# Mutational analysis of an antibody Fv against TsaE

The target was the tRNA threonylcarbamoyladenosine biosynthesis protein TsaE from Gammaproteobacteria.

Target sequence: MKHEACLKNEGETIRFGMILGESLLGGGRVYIKGSLGAGKTTLCRGVLRTFGFFGAVKSPTFTLIEPYELSSGTIYHFDLYRLTDPDELEYIGLDEYFQHGNLCLVEWPEQAGQKLPAADLEIELILKEKARRIILKPKSSKGEDICNSALNSWLKNRRHSERKTFCEYEES

Starting Fv, numbered sequentially along each chain: VH: QVQLVQSGAEVKKPGASVKVSCKAFGYTFTSYFLHWVRQAPGQGLEWVGWINPNKGKAKYAQKFQGRVTMTRDTSISTAYMELSRLRSDDTAVYYCARLKRRPGKIFLDVWGQGTMVTVSS VL: DIQMTQSPSSVSASVGDRVTIACRASQDIRRYLNWYQQRPGKAPQLLIYAASNLESGVPSRFSGSGSGTDFTLTINSLQPEDFATYYCQQVISTQATFGGGTKLEIK

The two are predicted to dock like this:
């Protein structure tokens, strides 16, 4: 099974996030890479919708973290884009957010160096005109289960005509 | 049980330095950042800076950059704030305060009693 | 830097009155706003964190509201022990910034 999918537009990014969220109801550590505008926050919005949050979701670039304490579970959304001092992570008490059972969605995880614990799942979003290529890299047995469940559900929920995308390389 | 106990009042001349201490009791000193906040007579609260006692790294308000140094001695669970080149407008009560940080909960939960520093000729 | 502006600077009220104190941030701080009470001669004490959550042991007559840039602290039935100065504090950044304070005087 390929650990990737093509997301044709913003709506598909949200829908993939919602499907991914169903596999994350037991928590997990999800680290999300991609350039500015690649859809990282949009993916997180989809996950949060599955947990029952329908309000505006903005990346917490300033605060580094935004907590969502919902009846369905506790989610911590991180944006480490502006992180220049690793002690900022210690200031907010990073270890308390990554306890078992919590869902941690981390944008720009590379900014933390080695201060983050090991991921369950790494995600890369690659911008392709209007579309996005999403690549899932499981990093634990839990991450493997999440990855497989999300991709299987994604394929089942697509109409036949939606399976073909424009994420394939244009000529170089 | 959890408390911060500060050193006693100081009277200094302009141009001198002062070093205020803050000793922690009832908790793991290195697990919490400490803030320093001052209050001039009749005035509001003014943030001076913080120290991470675990690593000794500090960050200072721009106003105090170059005049303040924050240190600690983990063997006696004590933080220090030293302010140099004192002026009369540095006359204030100086507080240390512990940063509580839990998910969604970031605030100064335990304050020292304050140290009055008077700068006069 | 984030500026925190409190109003009014002082207010006089009677026991039993409802008092509202405002705090405005110079930029969006979401709900990362705390309220502290400082009684004369004492260190500040936390009242409210994250805009609206009461700290343990704080009477229910205190409430906080707001998000973004505009926040309020409300005391619904003023008691004599509520004579104090009240400070808001932003914690969206590690460089904590306090408002100028509101002194509450009981008539």
């Amino acid at each position: 099974m390929k650990h990737e999918a093509c997301l044709k537009n913003e709506g598909e990014t949200i829908r993939f996030g919602m499907i991914l969220g169903e596999s994350l109801l037991g928590g997990g550590r999800v680290y999300i890479k991609g350039s500015l505008g690649a859809g990282k926050t949009t993916l997180c919005r989809g996950v949060l919708r599955t947990f029952g949050f329908f309000g505006a979701v903005k990346s917490p670039t300033f605060t580094l973290i935004e907590p969502y304490e919902l009846s369905s579970g506790t989610i911590y959304h991180f944006d480490l884009y502006r992180l220049t001092d690793p002690d900022e992570l210690e200031y907010i008490g990073l270890d308390e957010y990554f306890q078992h059972g919590n869902l941690c969605l981390v944008e720009w995880p590379e900014q933390a160096g080695q201060k983050l614990p090991a991921a369950d799942l790494e995600i890369e979003l690659i911008l392709k005109e209007k579309a996005r290529r999403i690549i899932l890299k499981p990093k634990s047995s839990k991450g493997e289960d999440i990855c497989n469940s999300a991709l299987n559900s994604w394929l089942k929920n697509r109409r036949h005509s939606e399976r073909k995308t424009f994420c394939e390389y244009e000529e170089s | 049980q959890v408390q911060l106990v500060q050193s006693g009042a100081e009277v200094k001349k302009p141009g001198a330095s002062v070093k205020v201490s803050c000793k922690a009791f009832g908790y793991t000193f290195t697990s919490y950042f400490l803030h320093w906040v001052r209050q001039a007579p009749g005035q509001g609260l003014e943030w001076v800076g913080w120290i991470n006692p675990n690593k000794g790294k500090a960050k200072y308000a721009q106003k105090f950059q170059g005049r303040v140094t924050m240190t600690r001695d983990t063997s006696i669970s004590t933080a220090y704030m030293e302010l140099s080149r004192l002026r009369s407008d540095d006359t204030a009560v100086y507080y240390c305060a512990r940063l509580k940080r839990r998910p969604g909960k970031i605030f100064l939960d335990v304050w020292g009693q304050g140290t009055m520093v008077t700068v006069s000729s | 830097d984030i500026q925190m502006t409190q109003s009014p600077s002082s207010v006089s009220a009677s026991v039993g009155d409802r008092v509202t104190i405002a705090c405005r941030a110079s930029q969006d701080i979401r709900r990362y706003l705390n309220w502290y009470q400082q009684r004369p001669g004492k260190a500040p004490q936390l009242l409210i964190y994250a805009a609206s959550n009461l700290e343990s042991g704080v009477p229910s007559r205190f409430s906080g509201s707001g998000s973004g840039t505009d926040f309020t602290l409300t005391i619904n039935s003023l008691q004599p022990e509520d004579f104090a100065t009240y400070y808001c504090q932003q914690v969206i950044s590690t460089q904590a910034t306090f408002g100028g304070g509101t002194k509450l005087e009981i008539k």

All structures and binding outcomes described here were computed, not measured.

## 1. Heavy-chain N54P + light-chain V91S

The N54P + V91S mutant looked like an improvement in predicted binding and became the current lead. Heavy-chain Asn54, in CDR-H2, had only grazed target Glu90, and proline made no lasting contact. Light-chain position 91, in CDR-L3, had no consistent contact before or after. The contacts therefore did not explain the gain, although either mutation might have influenced loop shape.

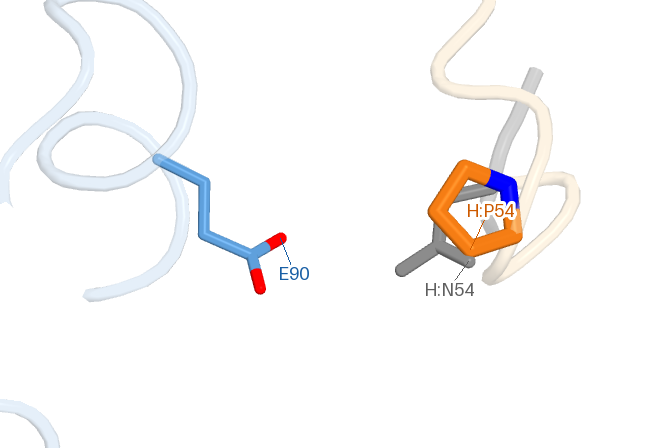
Heavy-chain N54P is shown with target Glu90, the old side chain in gray, the new in orange and the target in blue. These views use one predicted model apiece and draw its polar contacts as dashes; the text goes by what most predictions agree on, which may be fewer bonds.

## 2. Heavy-chain L99F + light-chain S93F

Carrying L99F + S93F, the binder was predicted to attach far less firmly than the current lead. Heavy-chain Leu99, in CDR-H3, had rested against target Tyr91, which light-chain Ser93 only brushed. The mutant had no reliable binding pose, so crowding around the tyrosine by the larger rings remained a conjecture.

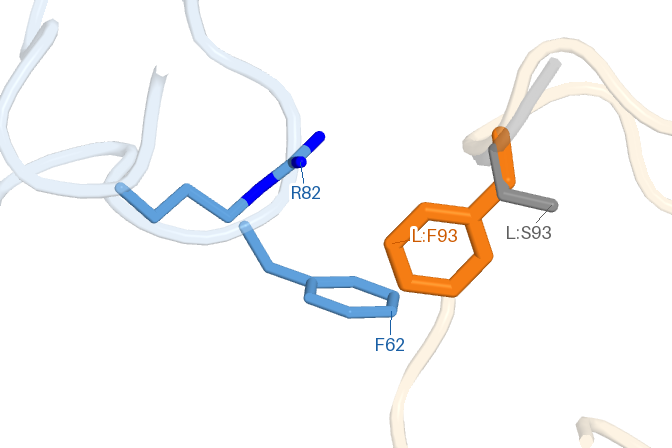
Light-chain S93F is overlaid on the earlier design's pose, with target Phe62 and Arg82.

## 3. Heavy-chain K55T + light-chain Y32P

There was reason to expect that K55T + Y32P made binding neither stronger nor weaker, and the lead was retained. Heavy-chain Lys55 had formed a salt bridge with target Glu90 while lying near target Lys115, so losing both attraction and repulsion may have cost little. Light-chain Tyr32, in CDR-L1, had touched target Thr63 and hydrogen-bonded to the Ile65 backbone. Neither replacement kept a steady contact, suggesting that these interactions were dispensable.

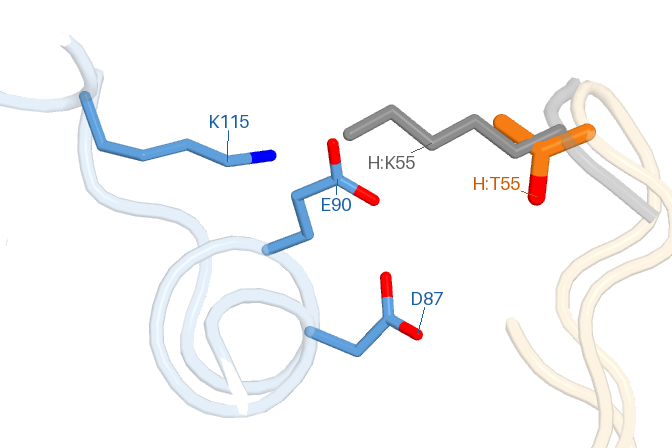
Heavy-chain K55T is shown with target Asp87, Glu90 and Lys115.

## 4. Heavy-chain W50I + P103M

With W50I + P103M, computed binding came out far weaker than for the current lead. Heavy-chain Trp50 had packed against target Tyr91, and heavy-chain Pro103 against target Tyr76 and Tyr97. The mutant could not be placed with confidence. Losing the broad indole surface, the proline's restraint on CDR-H3, or both could have been responsible.

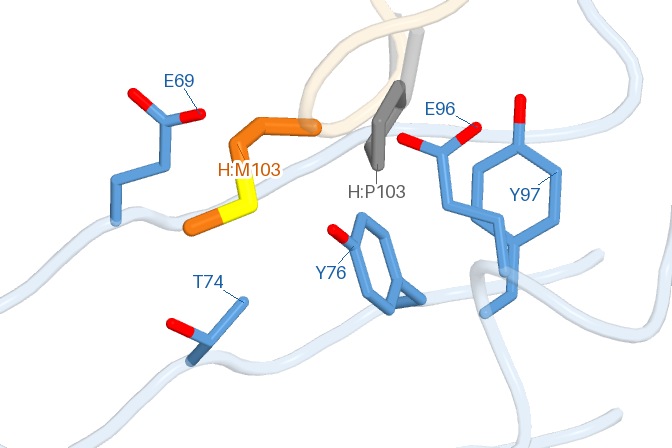
Heavy-chain P103M is shown with target Glu69, Thr74, Tyr76, Glu96 and Tyr97.

## 5. Heavy-chain H35W + light-chain T94F

The H35W + T94F mutant looked like a step backward in predicted affinity. Heavy-chain His35, in CDR-H1, had both hydrogen-bonded to and packed against target Tyr91; tryptophan kept only the hydrogen bond. Light-chain Phe94 touched target Tyr91, as threonine had, along with Glu88. A poor fit of the bulkier tryptophan was plausible, but the mutations were not separated.

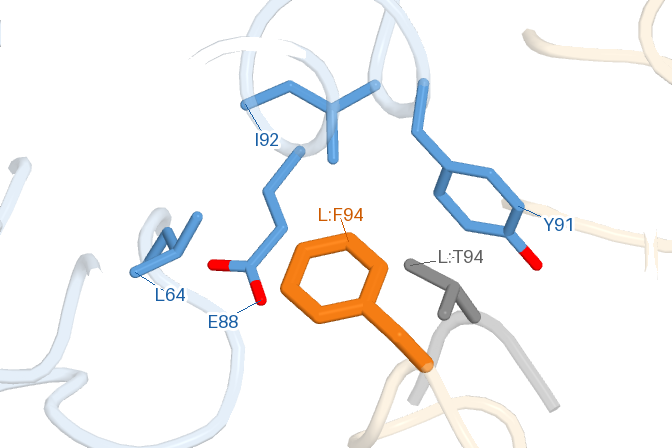
Light-chain T94F is shown with target Leu64, Glu88, Tyr91 and Ile92.

## 6. Heavy-chain F33L + light-chain R30Y

Carrying F33L + R30Y, the binder was expected to hold the target much less firmly, and no trustworthy pose emerged. Heavy-chain Phe33 had lain against target Glu90 and Tyr91. Light-chain Arg30 had formed a salt bridge with target Glu66 and a hydrogen bond to the Ser59 backbone. Leucine offered less surface and tyrosine no positive charge, so either could have contributed.

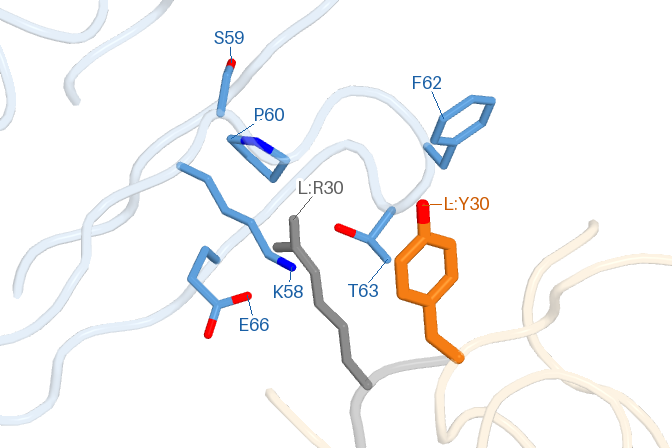
Light-chain R30Y is shown with target Lys58, Ser59, Pro60, Phe62, Thr63 and Glu66.

## 7. Heavy-chain K55S

There was reason to expect that K55S left binding about the same, and it was not adopted. Serine gave up the lysine's packing and salt bridge with target Glu90 but also removed a positive charge near target Lys115. This single mutation supported the inference that the two effects roughly cancelled.

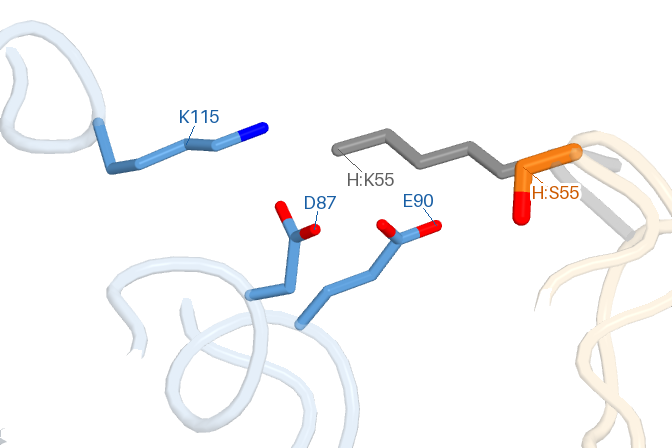
Heavy-chain K55S is shown with target Asp87, Glu90 and Lys115.

## 8. Light-chain S93G

With S93G, predicted binding came out stronger, and this mutant became the current lead. Light-chain Ser93 had skimmed target Tyr91, and glycine made similarly marginal contact with target Arg82, Glu88 and Tyr91. Such faint contacts hardly explained the gain. Lacking a side chain, glycine may have let CDR-L3 settle more comfortably.

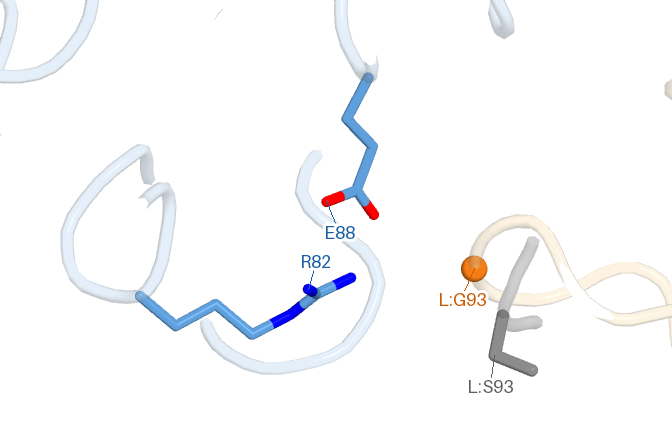
Light-chain S93G is shown with target Arg82 and Glu88.

## 9. Light-chain I92V + T94W

The I92V + T94W mutant looked like an improvement in modelled binding and became the current lead. Light-chain Val92 preserved isoleucine's contacts with target Phe62 and Thr63. Light-chain Thr94 had touched target Glu88 and Tyr91, whereas the larger tryptophan also reached Asp85 and Asp87. Elsewhere, heavy-chain Lys59 gained a salt bridge with target Asp85, and heavy-chain Arg101 a hydrogen bond to the target Tyr91 backbone. The broader interface may have helped, but neither mutation could be credited alone.

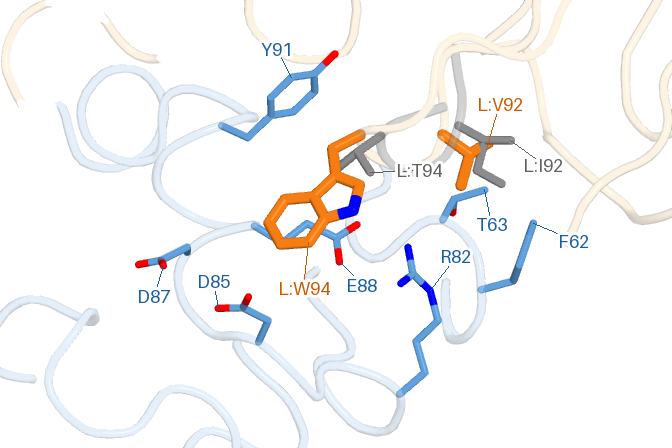
Light-chain I92V + T94W is shown with target Phe62, Thr63, Arg82, Asp85, Asp87, Glu88 and Tyr91.

## 10. Heavy-chain F33L + light-chain R30P

Carrying F33L + R30P, the binder was predicted to attach far less firmly than the current lead. Heavy-chain Leu33 still met target Tyr91 but lost Glu90. Light-chain Arg30 had hydrogen-bonded to the backbone of target Lys58 and Ser59, lain against Pro60 and Thr63, and paired with Glu66; proline retained only the Thr63 contact. Because mutant 6 also contained F33L, the cost of losing arginine remained unresolved.

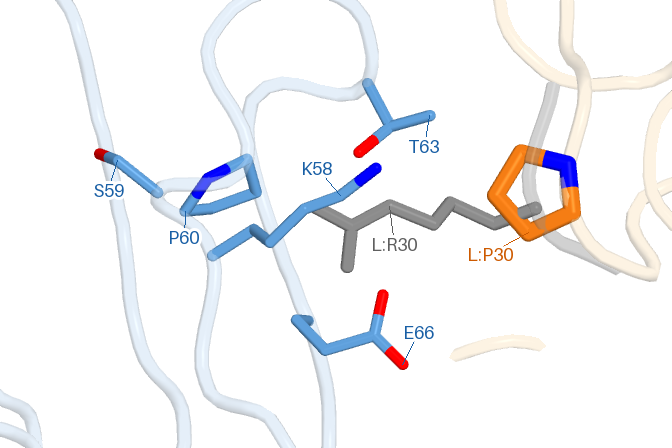
Light-chain R30P is shown with target Lys58, Ser59, Pro60, Thr63 and Glu66.

## 11. Heavy-chain K55Y

K55Y was expected to make binding neither stronger nor weaker, and the lead stood. Tyrosine merely grazed target Glu90, with neither the lysine's salt bridge nor its repulsion from target Lys115. Large and small uncharged side chains thus seemed equally acceptable here.

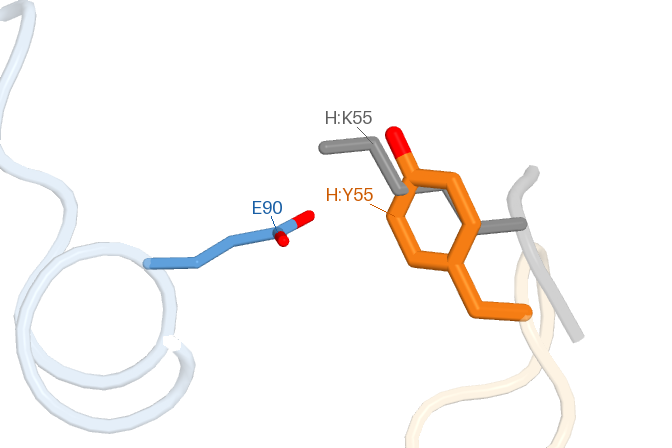
Heavy-chain K55Y is shown with target Glu90.

## 12. Heavy-chain I106L + light-chain V92R

With I106L + V92R, computed binding came out far weaker than for the current lead. Heavy-chain Leu106, in CDR-H3, kept contact with target Ile92 and added Tyr91. Light-chain Arg92 still touched target Thr63 but lost Phe62, as did light-chain Ile2 and Gln27. Heavy-chain Arg101 also lost its bond to the target Tyr91 backbone.

New polar links, from heavy-chain Lys57 to target Asp85 and from light-chain Trp94 to target Glu88, did not compensate. A long, charged side chain probably suited the hydrophobic Phe62 contact poorly.

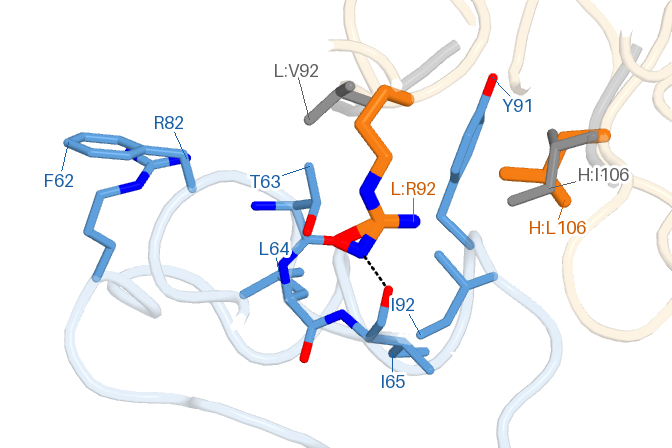
Heavy-chain I106L + light-chain V92R is shown with target Phe62, Thr63, Leu64, Ile65, Arg82, Tyr91 and Ile92.

## 13. Heavy-chain I106L + light-chain W94S

The I106L + W94S mutant looked about even with the current lead in predicted affinity and was not kept. Heavy-chain residue 106 shifted from target Ile92 to Tyr91. Light-chain Ser94 packed only against target Tyr91 but hydrogen-bonded to Glu88, while heavy-chain Lys59 moved its salt bridge from target Asp85 to Glu88. These polar contacts may have offset the lost tryptophan surface. The tolerance of I106L here pointed to V92R as the main liability in mutant 12.

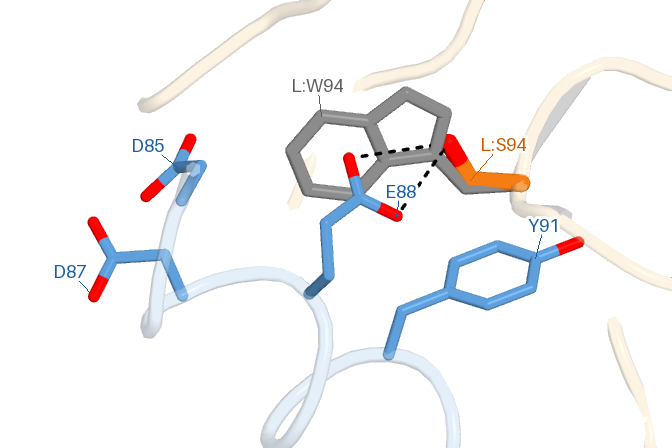
Light-chain W94S is shown with target Asp85, Asp87, Glu88 and Tyr91.

## 14. Heavy-chain R101Q + light-chain W94S

Carrying R101Q + W94S, the binder was expected to attach much less firmly. Heavy-chain Gln101 preserved arginine's hydrogen bonds to the backbone of target Glu90 and Tyr91 but no longer lay against Ile92 and Gly93. Light-chain Ser94 touched only target Tyr91. Within the heavy chain, Lys57 replaced Lys59 as the partner of target Asp85, Arg102 gained contact with target Glu96, and Gly104 lost its backbone hydrogen bond to target Tyr97. Since W94S had been tolerated in mutant 13, the likelier cause was losing arginine's reach or its charge near an acidic surface.

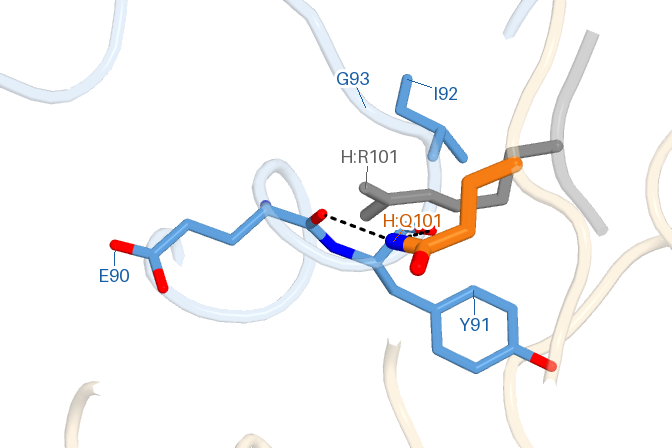
Heavy-chain R101Q is shown with target Glu90, Tyr91, Ile92 and Gly93.

## What the predictions favored

Mutant 9 was best overall, with far stronger predicted binding than the starting Fv. It carried heavy-chain N54P and light-chain V91S + I92V + S93G + T94W.

Final sequence: VH: QVQLVQSGAEVKKPGASVKVSCKAFGYTFTSYFLHWVRQAPGQGLEWVGWINPPKGKAKYAQKFQGRVTMTRDTSISTAYMELSRLRSDDTAVYYCARLKRRPGKIFLDVWGQGTMVTVSS VL: DIQMTQSPSSVSASVGDRVTIACRASQDIRRYLNWYQQRPGKAPQLLIYAASNLESGVPSRFSGSGSGTDFTLTINSLQPEDFATYYCQQSVGWQATFGGGTKLEIK

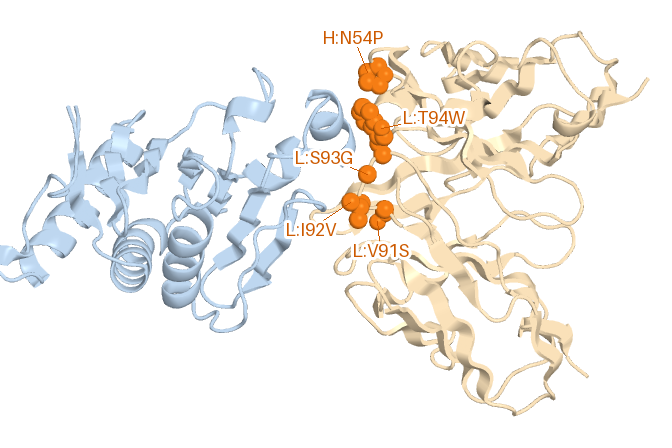
The final complex is shown with the target pale blue, the binder pale orange and the mutated side chains as orange spheres.

The predictions favored surrounding target Tyr91 with heavy-chain Phe33, His35, Trp50 and Leu99, which supplied close packing and a hydrogen bond. Every mutant that enlarged or shrank one of these fared worse, although each carried a second mutation. Arginine appeared preferable at heavy-chain 101, along target Glu90 to Gly93, and possibly at light-chain 30, opposite target Glu66.

In CDR-L3, the favored pattern was a branched hydrophobic residue at 92 against target Phe62, glycine at 93, and tryptophan or perhaps a hydrogen-bonding serine at 94. Heavy-chain 55 and apparently light-chain 32 tolerated change. The changes to avoid were resizing the side chains around target Tyr91, placing arginine beside target Phe62, and removing either interface arginine at heavy-chain 101 or light-chain 30.